Side-chain changes in a minibinder against MioC

The site on MioC, a protein from Gammaproteobacteria, posed a mixed chemical problem. Acidic side chains lay beside methionine-bearing loops and exposed aromatic and proline rings, so a binder had to cover nonpolar surface while accommodating nearby negative charge. All structures and binding outcomes described here came from computation, not measurement.

Target sequence: MEIDLIVGSMMGAAEYVADELEQDLIDKHQVTQHLDADLEELATDGSHIWLVCTSTHGAGDFPDNIQPFVDQLKTQSPDLSQLKYGIIALGSSQYDTFCQAGRNMDKLLTELGAKRIGKRLEIDAEEQPVPEDSALEWLPGWRDELEA

Starting sequence of the 82-residue minibinder: MRELTPEQRFVLRQTLRMIRHVFKKIERGQAGDPEFQARAAEYKREIRAALLALGFDEAWVERVLNGSDAAEAIAMVEEYLQ

This is the structural model for those sequences.
């Protein structure tokens, strides 16, 4: 399958998670990472799967590198009814806005008609010094659902 | 250890994550990839600037970010976070 890894990162943390996920996924899938995702360059017809990996910045905001993509989704309102996706969210349980960017992305994609595969993964950076280990533990279950 | 501000603690945690990721790539023989080298240089630049702006000693920062011993670098950062 063709998988677009869409990354929203502060100082690299979500990118490290995405790198590890790609290493696992490339045994059977074509994976492209997008640090500057552009909706006009992404397939929305269901030929690609989206896997969004994002941290949360400030008071629940998206990282700066993914915010333009989020703005495109909101202003263009594409029909994503053929799209399947997954969400990996990084956050801190010390804040009321825990994983808020990932939660907001999940809601936005669902409102645009996309179908989430499996559960949204939420990683607590306060309790997980190596967040990619949590993602790699989650990934087999997500892959099983993708292929069901 | 002194009390860290939330911002200092955040940047130190990002430093640990970067160090672990870079050395994991080295162990796998993947550090020669030009795209990885460019992104690693960018992570180091961002983290260096943040640590210096937050008042960490420049010699300490250079030893953490540019040393050849991952275990030493990790221990140096963890000492602050204890």
């Amino acid at each position: 399958m063709e998988i677009d890894l869409i990354v929203g990162s502060m100082m690299g943390a979500a990118e490290y998670v995405a790198d590890e996920l790609e290493q696992d996924l490339i045994d059977k899938h074509q994976v492209t990472q997008h640090l500057d995702a552009d909706l006009e360059e992404l397939a929305t017809d269901g030929s690609h799967i989206w896997l969004v990996c994002t941290s949360t910045h400030g008071a629940g905001d998206f990282p700066d590198n993914i915010q333009p993509f989020v703005d495109q989704l909101k202003t263009q309102s594409p029909d994503l009814s053929q799209l399947k996706y997954g969400i990996i969210a990084l956050g801190s349980s010390q804040y009321d806005t825990f994983c808020q960017a990932g939660r907001n992305m999940d809601k936005l994609l669902t409102e645009l008609g996309a179908k989430r595969i499996g559960k949204r993964l939420e990683i607590d950076a306060e309790e997980q010094p190596v967040p990619e280990d949590s993602a790699l533990e989650w990934l087999p279950g997500w892959r099983d659902e993708l292929e069901a | 250890m002194r009390e860290l501000t939330p911002e200092q603690r955040f940047v130190l945690r990002q430093t640990l994550r970067m160090i672990r990721h870079v050395f994991k790539k080295i162990e796998r023989g993947q550090a020669g990839d030009p795209e990885f080298q460019a992104r690693a240089a960018e992570y180091k630049r961002e983290i260096r600037a943040a640590l210096l702006a937050l008042g960490f000693d420049e010699a300490w920062v250079e030893r953490v970010l540019n040393g050849s011993d991952a275990a030493e670098a990790i221990a140096m950062v963890e000492e602050y976070l204890q």

The binder met the target through its first and second helices. Each trial changed the reference, meaning the best design up to that point.

Trial 1 made R17Y+R39E. In the first helix, Arg17 had contacted target Tyr16, Ala125 and Pro131 and hydrogen-bonded to the Ala125 backbone. In the second, Arg39 had formed a salt bridge with target Glu15 and touched Leu35. With these changes, predicted binding suffered greatly. No reliable complex emerged. A glutamate facing Glu15 may have been repelled, but the two effects could not be separated.

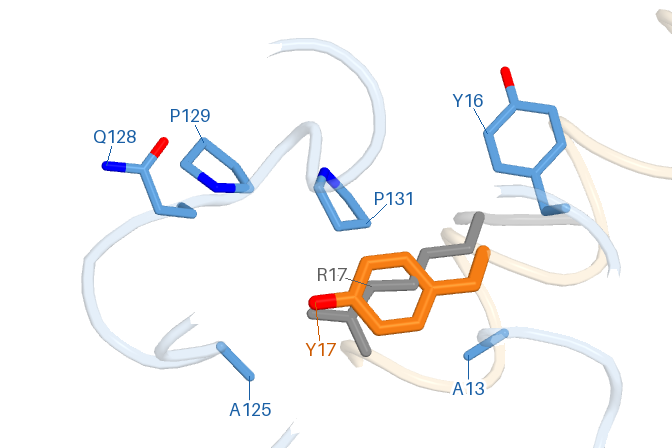
R17Y near target Tyr16, Ala125 and Pro131, with the old side chain gray, the new one orange and target residues blue. Here and below, any dashes link polar atoms that lie close in one sampled model; a bond that most other predictions lack is treated as absent in the text.

Trial 2 made H21L in the first helix, where histidine had lain against target Tyr16 and Asp19 and hydrogen-bonded to the latter. Next to the reference, the variant was predicted to bind far better, and it became the new reference. The binder shifted, setting Leu21 against target Gly12, Glu15 and Tyr16. Binder Phe10 gained target Ser92 and Ala125, while binder Arg13 reached Pro129 and lost its salt bridge to Glu126. Binder Arg17 lost its bond to Ala125, and Met18 left Tyr16. Leucine probably suited the tyrosine ring and the carbon portion of the glutamate, although the altered pose may also have contributed.

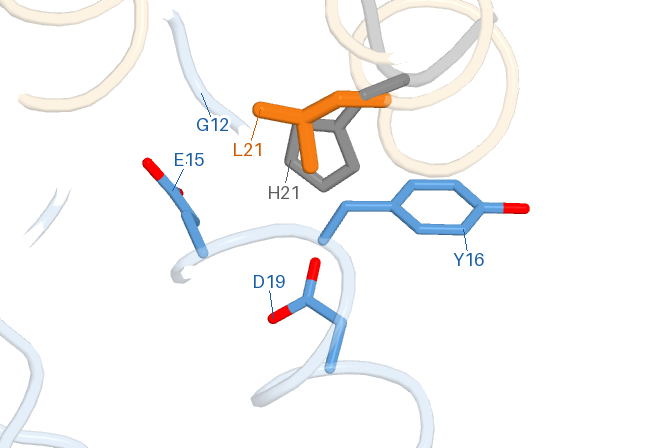
H21L with target Gly12, Glu15, Tyr16 and Asp19, the old binder overlaid on the new pose.

Trial 3 made R17N+K25R, both in the first helix. Arg17 now lay against target Ala13, Tyr16 and Pro131, with a hydrogen bond to the Pro129 backbone and a salt bridge to Glu132. Lys25 paired with target Glu15 and Asp19. Predicted binding was higher, and both changes were carried forward. Asn17 kept the packing without the polar links, Arg25 kept the salt bridges, and binder Arg28 lost a hydrogen bond to target Gln23. The shorter residue may have fitted more easily, or arginine may have engaged the acids better, but neither was tested alone.

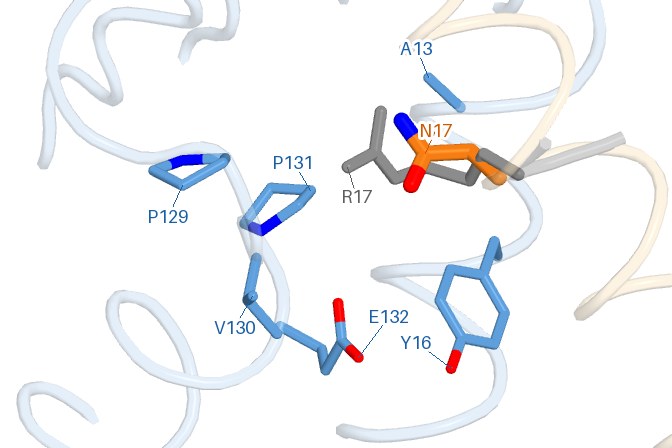
R17N with target Ala13, Tyr16, Pro129, Pro131 and Glu132.

Trial 4 made L21R, replacing the leucine that rested on target Glu15 and Tyr16. The computed result for binding was a large loss relative to the reference, which was retained. The variant had no dependable placement. Despite the nearby acids, this position appeared to need compact nonpolar packing, consistent with leucine also outperforming histidine.

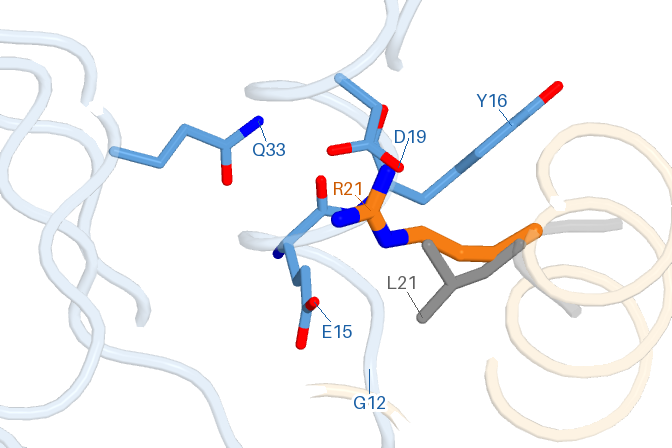
L21R overlaid on the earlier pose, near target Glu15, Tyr16 and Asp19.

Trial 5 made E7Q near the start of the first helix, where glutamate had only grazed target Gln94 and Tyr95. In the predicted comparison, the reference held a wide advantage and was kept. Gln7 made no consistent contact with the target. Such marginal contacts did not explain the size of the loss.

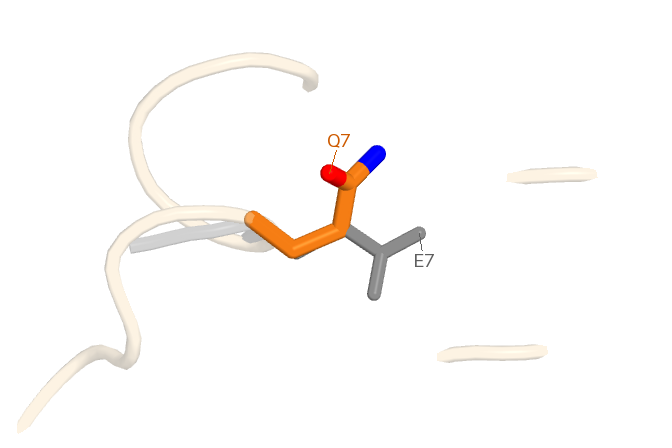
E7Q with the old binder overlaid on the new pose and no target residue near enough to draw.

Trial 6 made Q14W+A50V. Gln14, in the first helix, had packed against target Met11, which Ala50 in the second barely reached. The modelled consequence for complex formation was a large loss, and both changes were dropped. Trp14 only brushed target Met10, Met11 and Gly12, and Val50 had no lasting contact. Binder Met18 and Leu21 picked up Met11 and Asn17 met Gly12, while Phe10 and Arg13 lost their packing around target Ser92, Ala125 and Pro129. Extra bulk near Met11 may have displaced the binder, with either change potentially responsible.

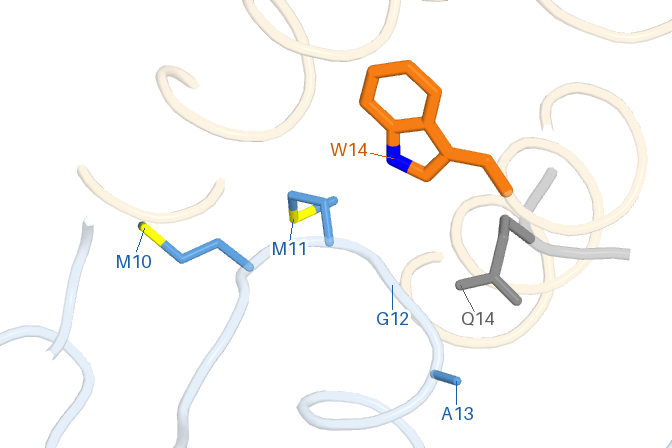
Q14W with target Met10, Met11, Gly12 and Ala13.

Trial 7 made P6G+R25Q in the first helix. Pro6 had lightly touched target Gln94 and Glu126, and Arg25 had bridged Glu15 and Asp19. Predicted binding suffered badly, leaving the reference in place. The Gly6 backbone hydrogen-bonded to Gln94, and Gln25 held only a hydrogen bond to Asp19. Binder Arg28 switched from target Glu20 to Asp19, and binder Phe36 left Glu15. Lost charge pairing was a plausible cause, as was greater flexibility from glycine.

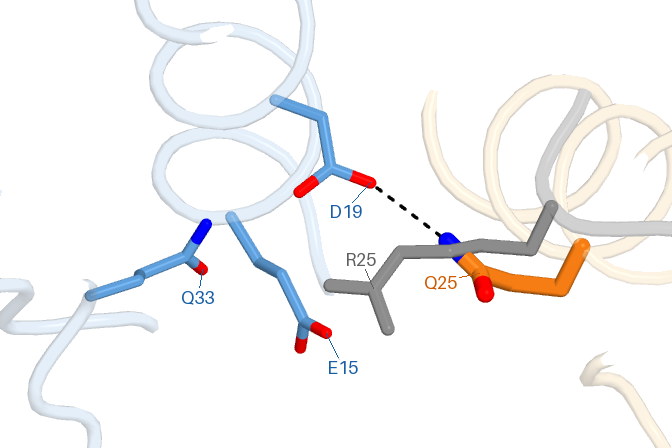
R25Q with target Glu15, Asp19 and Gln33.

Trial 8 made A50T alone, at the alanine on the fringe of target Met11. The variant was predicted to bind much worse than the reference and was discarded. It yielded no credible pose. Threonine, like the valine tried earlier, branches close to the backbone, which may have crowded this spot or destabilized the helix.

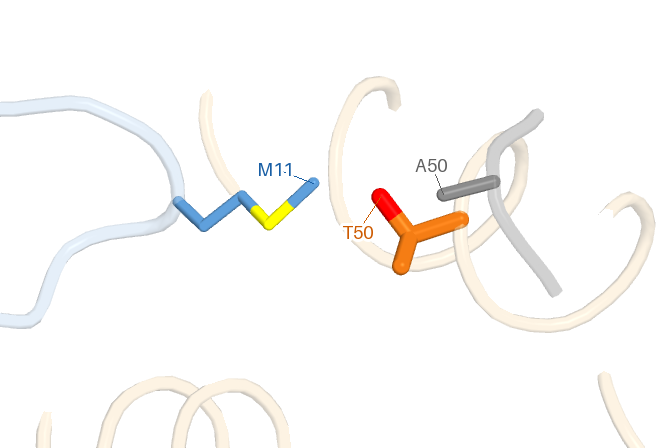
A50T overlaid on the earlier pose, near target Met11.

Trial 9 made Y43M in the second helix. Tyr43 had covered the target loop of Ser9, Met10, Met11 and Gly12 and hydrogen-bonded to Glu15. Computed binding was much lower, so tyrosine stayed. Met43 touched only Met11. Binder Arg39 gained a hydrogen bond to the Ser9 backbone, but binder Arg13, Asn17 and Phe36 lost target Pro129, Tyr16 and Glu15, respectively. A flexible chain apparently could not replace a broad ring carrying a hydroxyl.

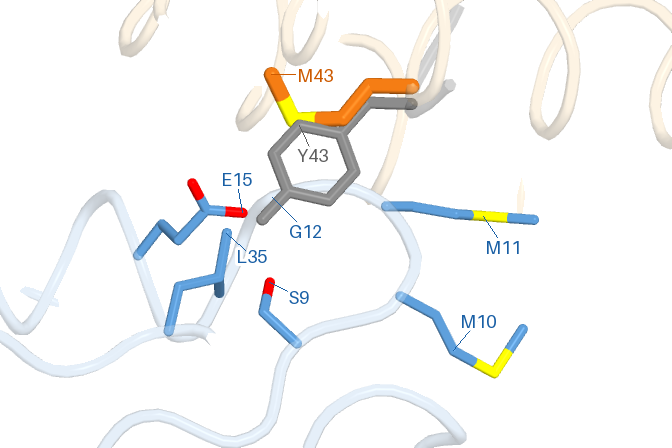
Y43M with the target loop from Ser9 to Gly12 and Glu15.

Trial 10 made I47T, at a second-helix residue that had packed against target Met11. The predicted result was a large loss of binding, and the reference stood. Thr47 still touched Met11, and binder Met18 joined it, while Arg13 gained packing on target Ala125 and Arg28 paired with Asp19. However, binder Phe36 and Arg39 lost target Glu15, and Tyr43 lost Ser9. The smaller, more polar threonine probably supported the methionine less well and let the second helix slip.

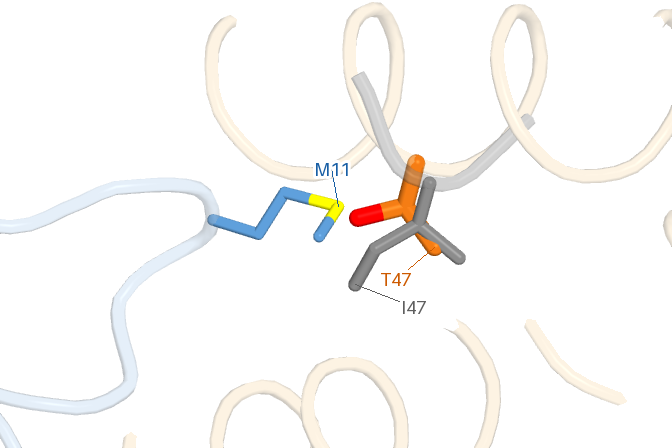
I47T with target Met11.

Trial 11 made F10Y in the first helix, whose phenyl ring had rested on target Ser92 and Ala125. In predicted binding, variant and reference were roughly tied, and phenylalanine was retained. Tyr10 kept the same partners, although binder Asn17 lost target Tyr16 and Lys24 lost its salt bridge to Glu20. The ring seemed to do the work, with no evident benefit from the hydroxyl.

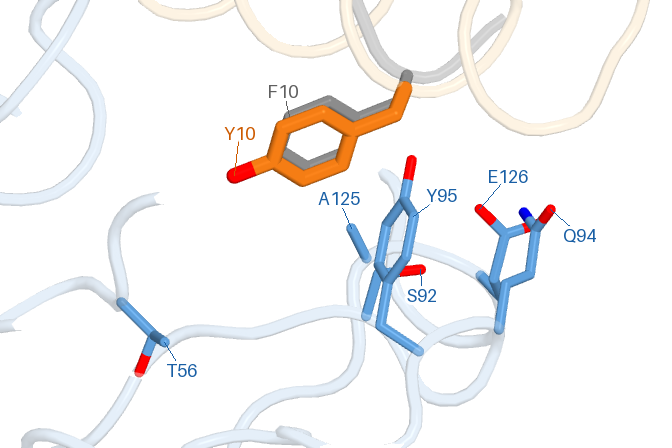
F10Y with target Ser92, Gln94, Tyr95 and Ala125.

Trial 12 made K24Y+R25N late in the first helix. Lys24 had paired with target Glu20, and Arg25 with Glu15 and Asp19. The expected effect on complex formation was a large loss, and neither change was kept. No trustworthy pose was obtained. Removing positive charge opposite the acidic helix was the likely cause, though the share of each change was unknown.

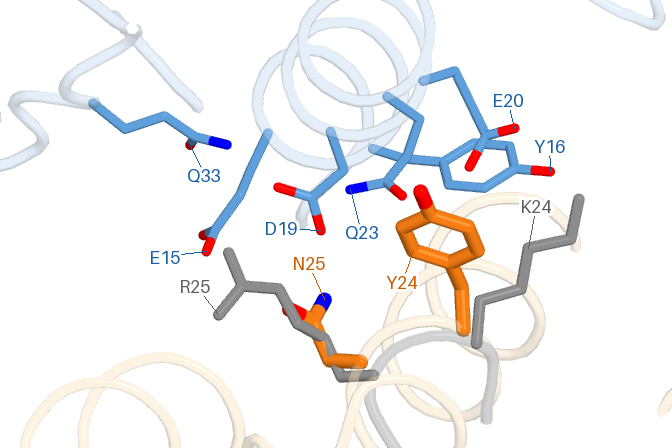
K24Y+R25N overlaid on the earlier pose, near target Glu15, Asp19 and Glu20.

Trial 13 made Y43H, again replacing the tyrosine that spanned target Ser9 to Gly12 and bonded to Glu15. Modelled binding suffered heavily, and the reference was unchanged. His43 preserved the hydrogen bond and the contacts with Met11 and Gly12 but missed Ser9 and Met10. Binder Arg39 gained packing against Glu15, while Arg25 and Phe36 lost that partner. Together with Y43M, this suggested that full coverage of the loop mattered and that the hydrogen bond alone was insufficient.

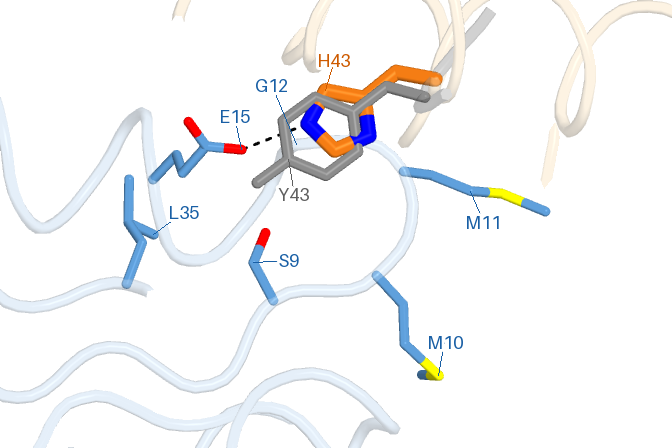
Y43H with target Ser9, Met10, Met11, Gly12 and Glu15.

Trial 14 made R13L in the first helix. Arg13 had hydrogen-bonded to the backbone of target Ala125 and lain against Pro129. The variant was predicted to bind better than the reference and replaced it. Leu13 packed against both residues. Alanine and proline offer nonpolar surface, which leucine could probably cover without the cost of stripping water from a charged group.

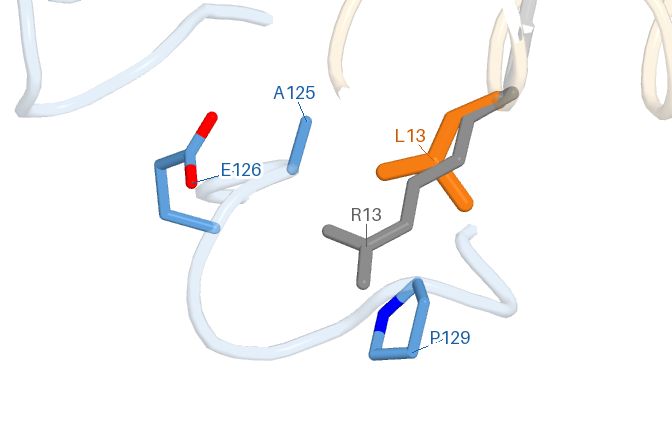
R13L with target Ala125, Glu126 and Pro129.

Trial 15 made R39Q, at the second-helix arginine that paired with target Glu15 and touched Leu35. Predicted binding was far lower, so arginine remained. Gln39 scarcely reached either partner. Binder Arg25 and Tyr43 gained packing against Glu15 and Arg28 paired with Asp19, while Phe36 lost Glu15. This single change suggested that arginine's charge and reach were important here.

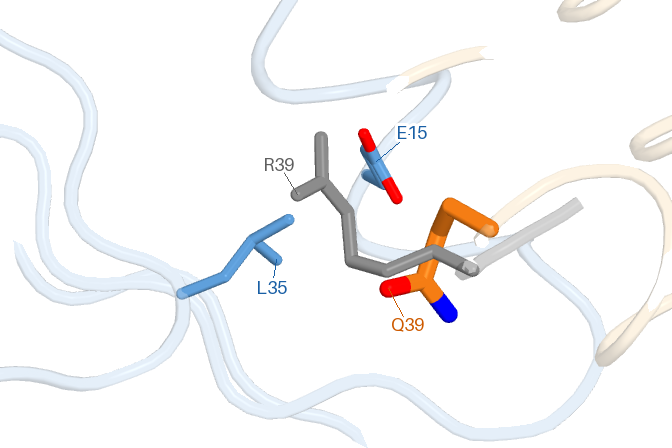
R39Q with target Glu15 and Leu35.

Trial 16 made F36K+R39Q in the second helix. Phe36 had packed against target Glu15, and Arg39 had contacted Glu15 and Leu35. The computed result was a large loss of binding, and the changes were rejected. No convincing complex was found. A nearby lysine evidently did not compensate for the missing arginine, but because R39Q was already harmful, the effect of F36K itself remained uncertain.

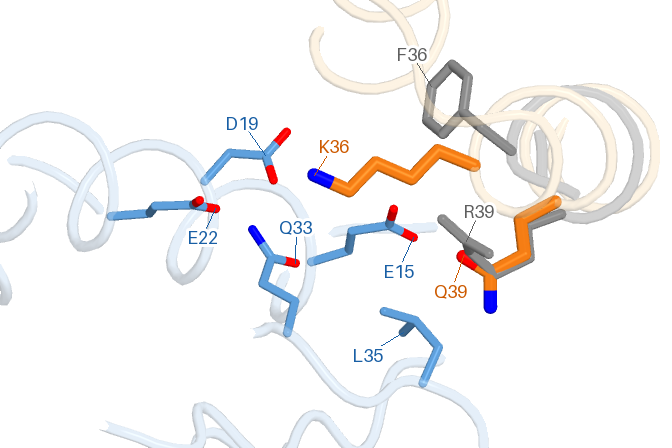
F36K+R39Q overlaid on the earlier pose, near target Glu15, Asp19 and Leu35.

The best design overall came from trial 14 and carried R13L+R17N+H21L+K25R. It was predicted to bind far better than the starting design, with a confidently modelled interface.

Final sequence: MRELTPEQRFVLLQTLNMIRLVFKRIERGQAGDPEFQARAAEYKREIRAALLALGFDEAWVERVLNGSDAAEAIAMVEEYLQ

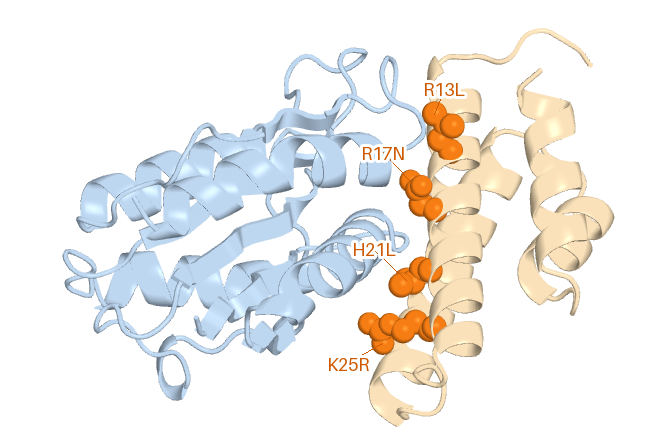
The whole final complex, with the target pale blue, the binder pale orange and the side chains that differ from the start as orange spheres.

The predictions favored nonpolar side chains where the binder met uncharged surface: Leu21 on target Gly12 and Tyr16, Leu13 on Ala125 and Pro129, Ile47 on Met11, and an aromatic ring at position 10 on Ser92 and Ala125. Binder Tyr43 was preferred for covering the target loop from Ser9 to Gly12 while bonding to Glu15. Positive charge was favored opposite the acidic helix, most clearly binder Arg39 at target Glu15. Support for Arg25 at Glu15 and Asp19, Lys24 at Glu20, and Asn17 at Ala13 and Pro131 came only from paired changes. The predictions argued against arginine at binder positions 13 and 21, smaller replacements at 43 and 47, branched residues at 50, and removing the charge of Arg39 or, for unexplained reasons, Glu7.